# Side-chain swaps in a minibinder against a helicase associated protein

The target is a helicase associated protein from Streptomycetaceae, possibly a single domain of it.

Target sequence: MEEIDPWWCPTWPITWQRTYAVARLWWLEADGQVDWTRLPEDTVFEGEQLGRWVKAQRGGWPGLEADQQDLLAAIGIAEDPELVAAKAATEAKPKVSRVERFQQGLAAFAAFVEREGHTRVPRSHREDGTALGAWVNNQKARQDKLTDEQRGQLAALGVEWA

Starting binder: SREAIERRKDKLLKKYQRFAAYAKLVKEKFKEYLAAKGGKADPKRAKDYRESIAWYIKRSRLARAIFLRLKRLLAQ

Structure prediction before any mutation:
């Protein structure tokens, strides 16, 4: 009978522990000969998104508890400094509130309307570094999630709400 | 080759045993969780326990089925 480590931490997400068990199985079936840096991100094993999960652990390494890091390290999974730095850079971006992001898009839209005289922004149109066509389309698609003020601001520029 | 089938059979036996043991462990932890929380158990966490137990059992049974098929093949 093969012995198994009964380690289980009640404070961790149960799905984390399940996917870790799948990663450990992958490692055992390869006799410990796994280069996790070469695992394709789209790898699916035992019905789990193993590749994406491993990448997430490696890129989110600083946010893991020490015992999680130890378990990952025991099967050769290690921090990826480039992914950690990329995630840190994203989080270090000024916390532009959703309101500020909306106001930036609105300002670009207002500039377009003032210049062109209409609201028909081509989907691929970029305005001063803003993907304005995509932005306008997204606001129309998300109209239920906009505040009354936001809808009013777009309506003032000529957006028709149905 | 027969040697490759033998190795695969052995790996499936280990997979079956491992996932069966995890199912048992998670069942024990679920009982401990419910006992500790009483009526205050979080329904979402309880659902996660039940789904994970079911998942381990399903994978264990699948591995066992393939293991038995390979065992019969090697006995021919």
């Amino acid at each position: 009978m093969e012995e198994i480590d009964p380690w289980w931490c009640p404070t961790w997400p149960i799905t984390w522990q399940r996917t870790y068990a799948v990663a450990r199985l992958w490692w055992l079936e390869a006799d410990g000969q796994v280069d996790w840096t070469r695992l394709p991100e789209d790898t699916v094993f035992e019905g789990e998104q193993l590749g994406r999960w491993v990448k997430a652990q490696r890129g989110g390494w600083p946010g893991l508890e020490a015992d999680q890091q130890d378990l990952l390290a025991a099967i050769g999974i290690a921090e990826d400094p480039e992914l950690v730095a990329a995630k840190a850079a994203t989080e270090a971006k000024p916390k532009v509130s959703r309101v500020e992001r909306f106001q930036q898009g609105l300002a670009a839209f207002a500039a377009f309307v003032e210049r062109e005289g209409h609201t028909r922004v081509p989907r691929s149109h970029r305005e001063d570094g803003t993907a304005l066509g995509a932005w306008v389309n997204n606001q129309k698609a998300r109209q239920d999630k906009l505040t009354d003020e936001q809808r009013g601001q777009l309506a003032a520029l000529g957006v028709e709400w149905a | 080759s027969r040697e490759a089938i033998e190795r695969r059979k052995d790996k499936l036996l280990k997979k079956y045993q491992r996932f069966a043991a995890y199912a048992k462990l998670v069942k024990e932890k679920f009982k401990e969780y419910l006992a500790a929380k009483g009526g205050k158990a979080d329904p979402k966490r309880a659902k996660d326990y039940r789904e994970s137990i079911a998942w381990y059992i399903k994978r264990s049974r699948l591995a066992r089925a393939i293991f038995l098929r390979l065992k019969r093949l090697l006995a021919q």

Every structure and every effect on binding here is a computational prediction, not a measurement.

## K15R

Binder K15, in helix 1, rests against target L25 and E46 and forms salt bridges with E29 and E46. Would K15R outcompete the starting design, our first template?

Yes, by a wide predicted margin. Arginine keeps the bridges and lies against target L25, E29 and F45, probably because its broad guanidinium offers packing surface as well as charge. This candidate becomes the template.

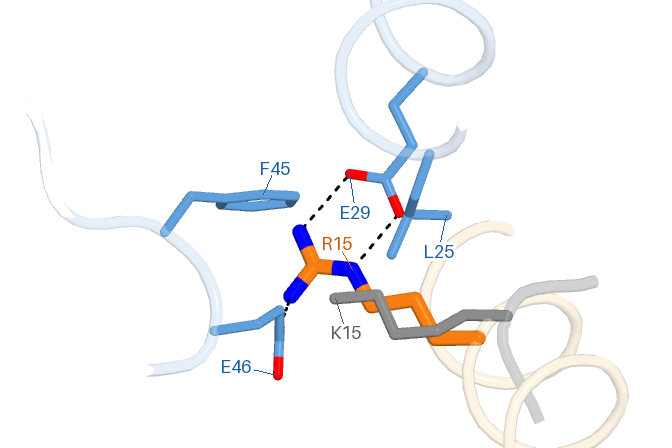
K15R, with the old side chain gray, the new one orange, and target L25, E29, F45 and E46 blue. These views use one predicted model apiece and draw its polar contacts as dashes; a bond that most other predictions lack is treated as absent in the text.

## K29V

Further along helix 1, binder K29 leans on target W8. Does K29V make the binder hold the target better?

No, it is predicted to bind worse, so K29 stays. Valine still touches target W8, but binder Y49 no longer does. A long, flexible side chain may fit better around this ring.

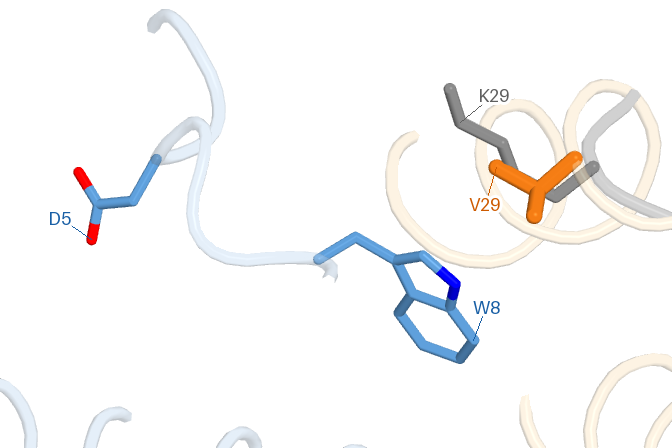
K29V beside target D5 and W8.

## R45L

Binder R45, in helix 2, hydrogen-bonds to the backbone of target P10 and W12 and touches I14. Is the R45L version a better binder than the template?

No, it is computed to be poorer, and is dropped. Leucine still meets target I14, but its side chain cannot donate hydrogen bonds to the loop, which likely explains the loss.

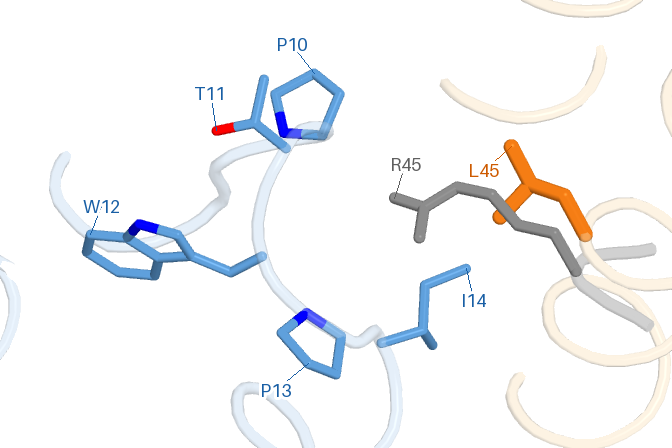
R45L beside target P10, W12 and I14.

## R15Y+L25H

In helix 1, binder R15 bridges target E29 and E46, while binder L25 touches target I4. Does R15Y+L25H strengthen binding?

No, predicted binding gets far weaker, and the template stands. The candidate cannot be placed reliably on the target. Losing the salt bridges is a plausible cause, but the two swaps cannot be separated here.

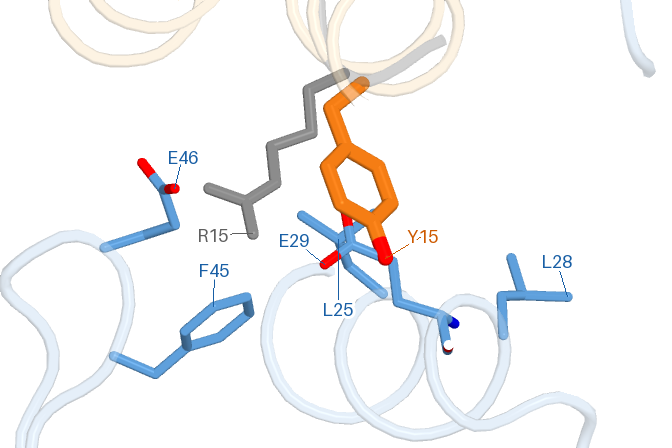
R15Y, overlaid on the earlier design's pose, with target L25, E29, F45 and E46.

## W55T

Binder W55, in helix 2, spreads across target R18, V22, E46 and E48. Would W55T outcompete the template?

Plausibly not; they look evenly matched in the prediction, and the swap is not kept. Threonine reaches only target R18. Meanwhile binder R59 moves its salt bridge from target E46 to E48 and bonds to the E46 backbone. That may compensate, or the large ring may contribute little.

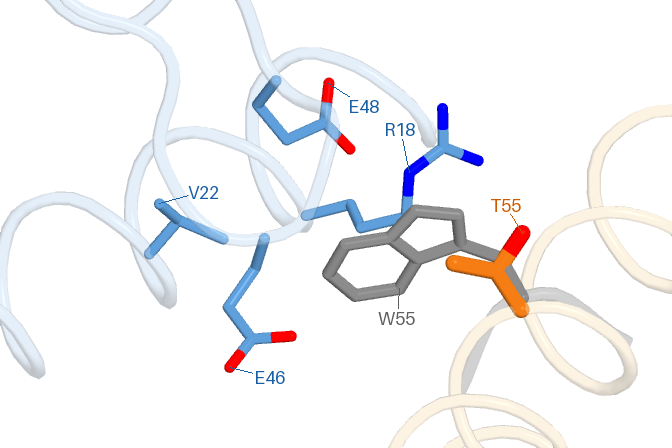
W55T among target R18, V22, E46 and E48.

## D48F

Binder D48, in helix 2, sits against target I14. Does D48F improve the binder's grip?

No, it is predicted to bind far worse, so D48 remains. With no trustworthy pose, contacts cannot explain why; perhaps the ring is too bulky for this spot.

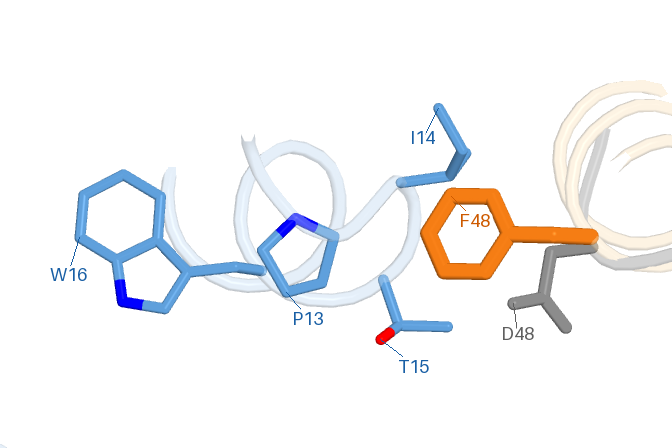
D48F, overlaid on the earlier design's pose, with target P13, I14, T15 and W16.

## K11L+W55Y

Binder K11, in helix 1, touches target E29, and binder W55 covers target R18, V22, E46 and E48. Is K11L+W55Y a better binder than the template?

Yes, it is predicted to be better, and both swaps enter the template. Binder L11 still touches target E29. Binder Y55 keeps target R18, V22 and E48 and hydrogen-bonds to the E46 backbone. Either swap, or both, could account for the gain.

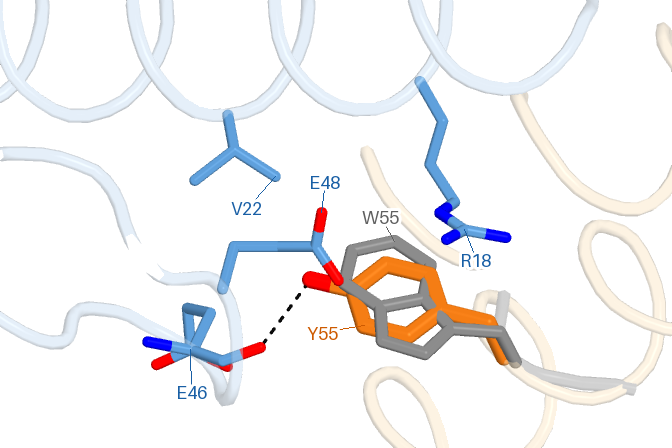
W55Y among target R18, V22, E46 and E48.

## Y55F

Binder Y55 now offers its hydroxyl to the backbone of target E46. Does Y55F, which removes that group, strengthen binding?

No, computed binding stays about the same, and Y55 is retained. Phenylalanine loses the bond but still lies against target R18, V22 and E48. The bond therefore seems worth little, and is unlikely to explain the previous gain.

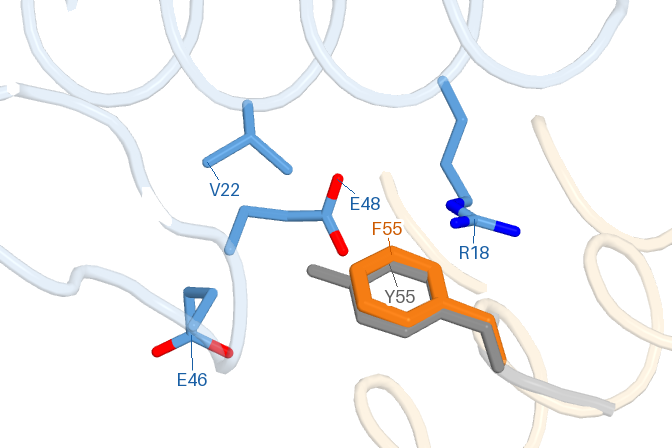
Y55F among target R18, V22, E46 and E48.

## Y22S+D48Y

Binder Y22, in helix 1, meets target I4, D5 and A21, and binder D48 meets target I14. Would Y22S+D48Y outcompete the template?

No, it would be expected to lose badly, and neither swap is kept. No dependable pose emerges. Serine may leave a gap, but a ring at binder position 48 could be enough, as D48F suggests.

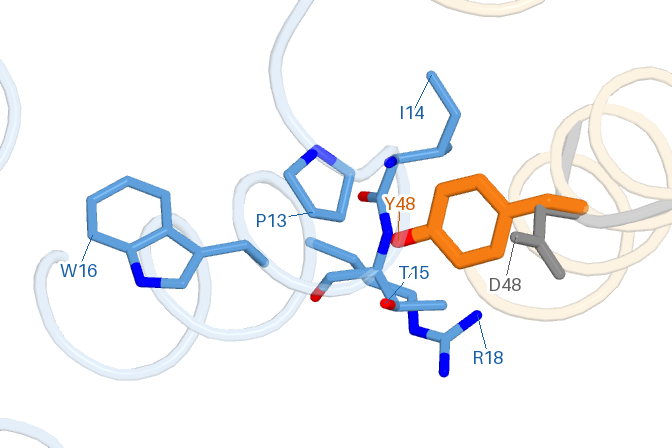
D48Y, overlaid on the earlier design's pose, with target I14, T15, W16 and R18.

## D48F with L11 and Y55 in place

Binder D48 still rests on target I14 in the updated template. Does D48F make this binder hold the target better?

No, predicted binding falls steeply, and the template is unchanged. Again the binder's placement is uncertain. The repeat suggests a local problem, either added bulk or the loss of the carboxylate.

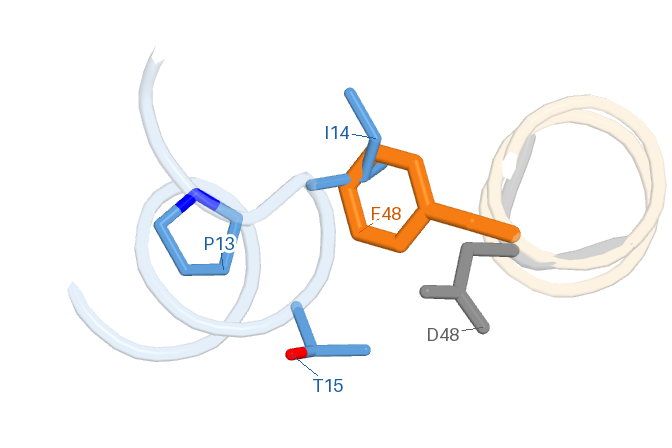
D48F, overlaid on the earlier design's pose, with target P13, I14 and T15.

## F19Y

Binder F19, in helix 1, presses against target L25 and E46. Is the F19Y version a better binder?

No, it is modelled as a poorer one, so F19 stays. Tyrosine gains a hydrogen bond to target E46 but loses touch with target L25, and contacts around target I4 and D5 rearrange. The new polar bonds probably fail to repay the lost hydrophobic packing.

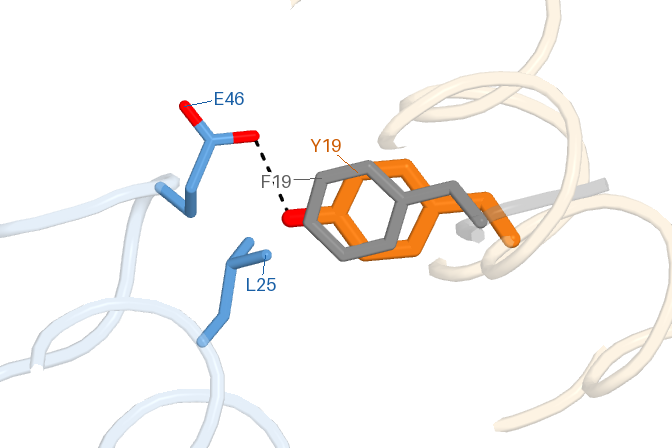
F19Y beside target L25 and E46.

## V26I

Binder V26, in helix 1, only grazes target W8. Does V26I strengthen binding?

No, predicted binding stays about the same, and the template keeps valine. The longer isoleucine does settle against target W8, but that extra contact apparently adds little.

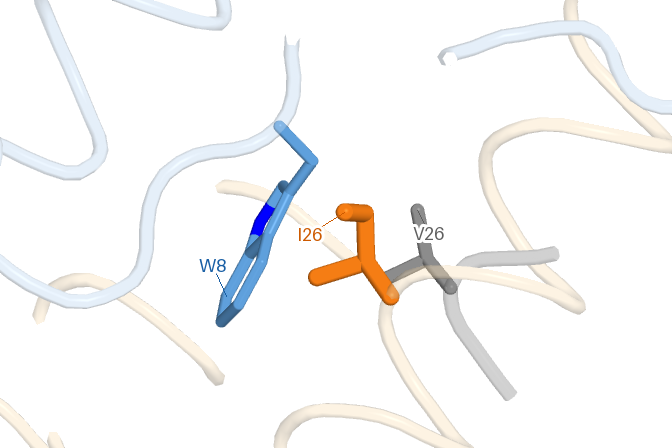
V26I beside target W8.

## R15H

Binder R15 lies along target L25, F45 and E46 and pairs its charge with E29 and E46. Would R15H outcompete the template?

No, it is predicted to lose by a long way, and R15 stays. There is no reliable pose to inspect. Histidine is shorter than lysine or arginine and mostly neutral, so it probably cannot bridge the target's glutamates.

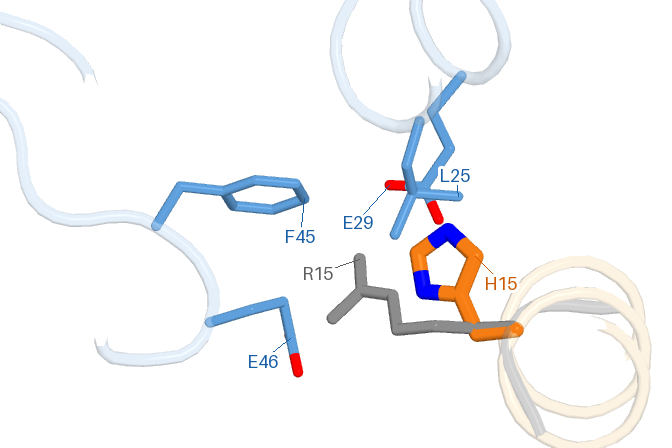
R15H, overlaid on the earlier design's pose, with target L25, E29, F45 and E46.

## R18Y

Binder R18, in helix 1, touches target I4 and sits near target R24, which is also positive. Does R18Y make the binder hold the target better?

Yes, computed binding goes up, and this candidate becomes the template. Tyrosine nestles among target I4, A21, L25 and L28 and hydrogen-bonds to the A21 backbone, while binder Y22 gains a bond to target D5. Covering a hydrophobic patch and relieving charge repulsion probably both help.

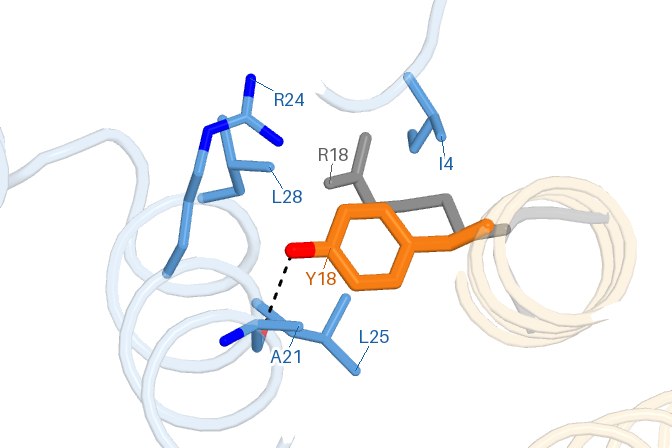
R18Y among target I4, A21, R24, L25 and L28.

## F19K

Next door, binder F19 still contacts target L25 and the acidic E46. Is F19K a better binder than the template?

No, it is predicted to be far poorer, and is set aside. Lysine touches target E46 without forming a salt bridge and loses target L25, while binder Y22 lets go of target D5. As with F19Y, the lost contact with target L25 seems costly.

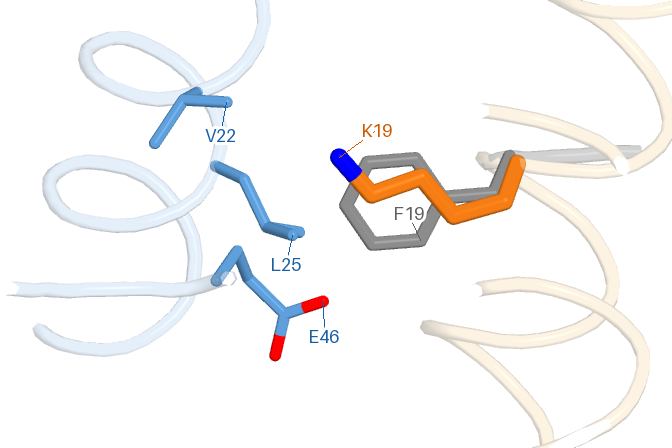
F19K beside target V22, L25 and E46.

## Y49I

Binder Y49, in helix 2, spans target W8 and I14. Does Y49I strengthen binding?

No, modelled binding gets weaker, so Y49 is kept. Isoleucine holds target I14 but misses W8, and binder Y22 loses its contacts with target I4 and D5. The ring's reach may help hold this target loop against the binder.

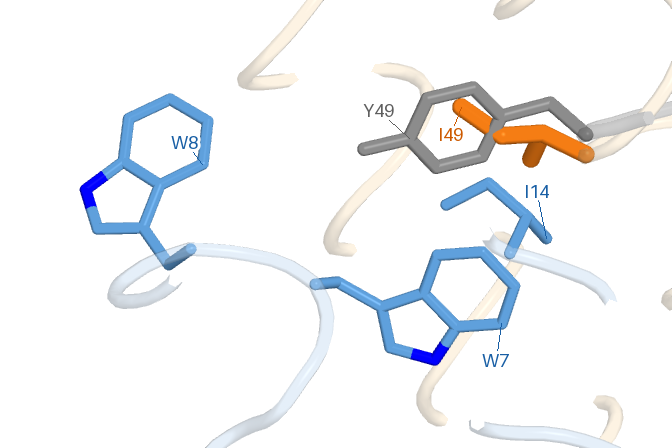
Y49I beside target W7, W8 and I14.

## K11L+R15 and Y18+Y55 together

The best design of the series carries K11L+K15R+R18Y+W55Y. It is predicted to bind far better than the start, with a confidently modelled interface.

Final binder: SREAIERRKDLLLKRYQYFAAYAKLVKEKFKEYLAAKGGKADPKRAKDYRESIAYYIKRSRLARAIFLRLKRLLAQ

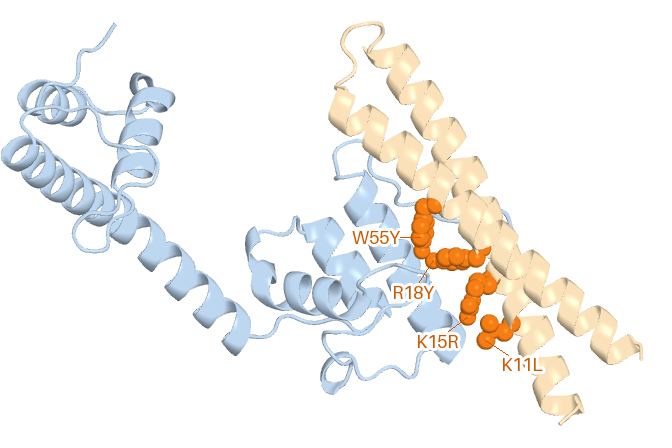
The final complex, with the target pale blue, the binder pale orange and the side chains that differ from the start as orange spheres.

So what does this target want? On binder helix 1, the predictions favor arginine at 15, reaching target E29 and E46. They also favor tyrosine at 18 and phenylalanine at 19, covering the hydrophobic surface around target L25. On helix 2, they favor arginine at 45 for the target's loop backbone and tyrosine at 49 for target W8 and I14. Beside that same W8, lysine suits binder position 29 better than valine.

Binder positions 26 and 55 look tolerant of the swaps tried, and leucine at 11 is supported only alongside W55Y. The predictions argue against aromatic rings in place of binder D48, histidine at 15, a hydroxyl or positive charge at 19, and shorter aliphatic side chains at 45 and 49.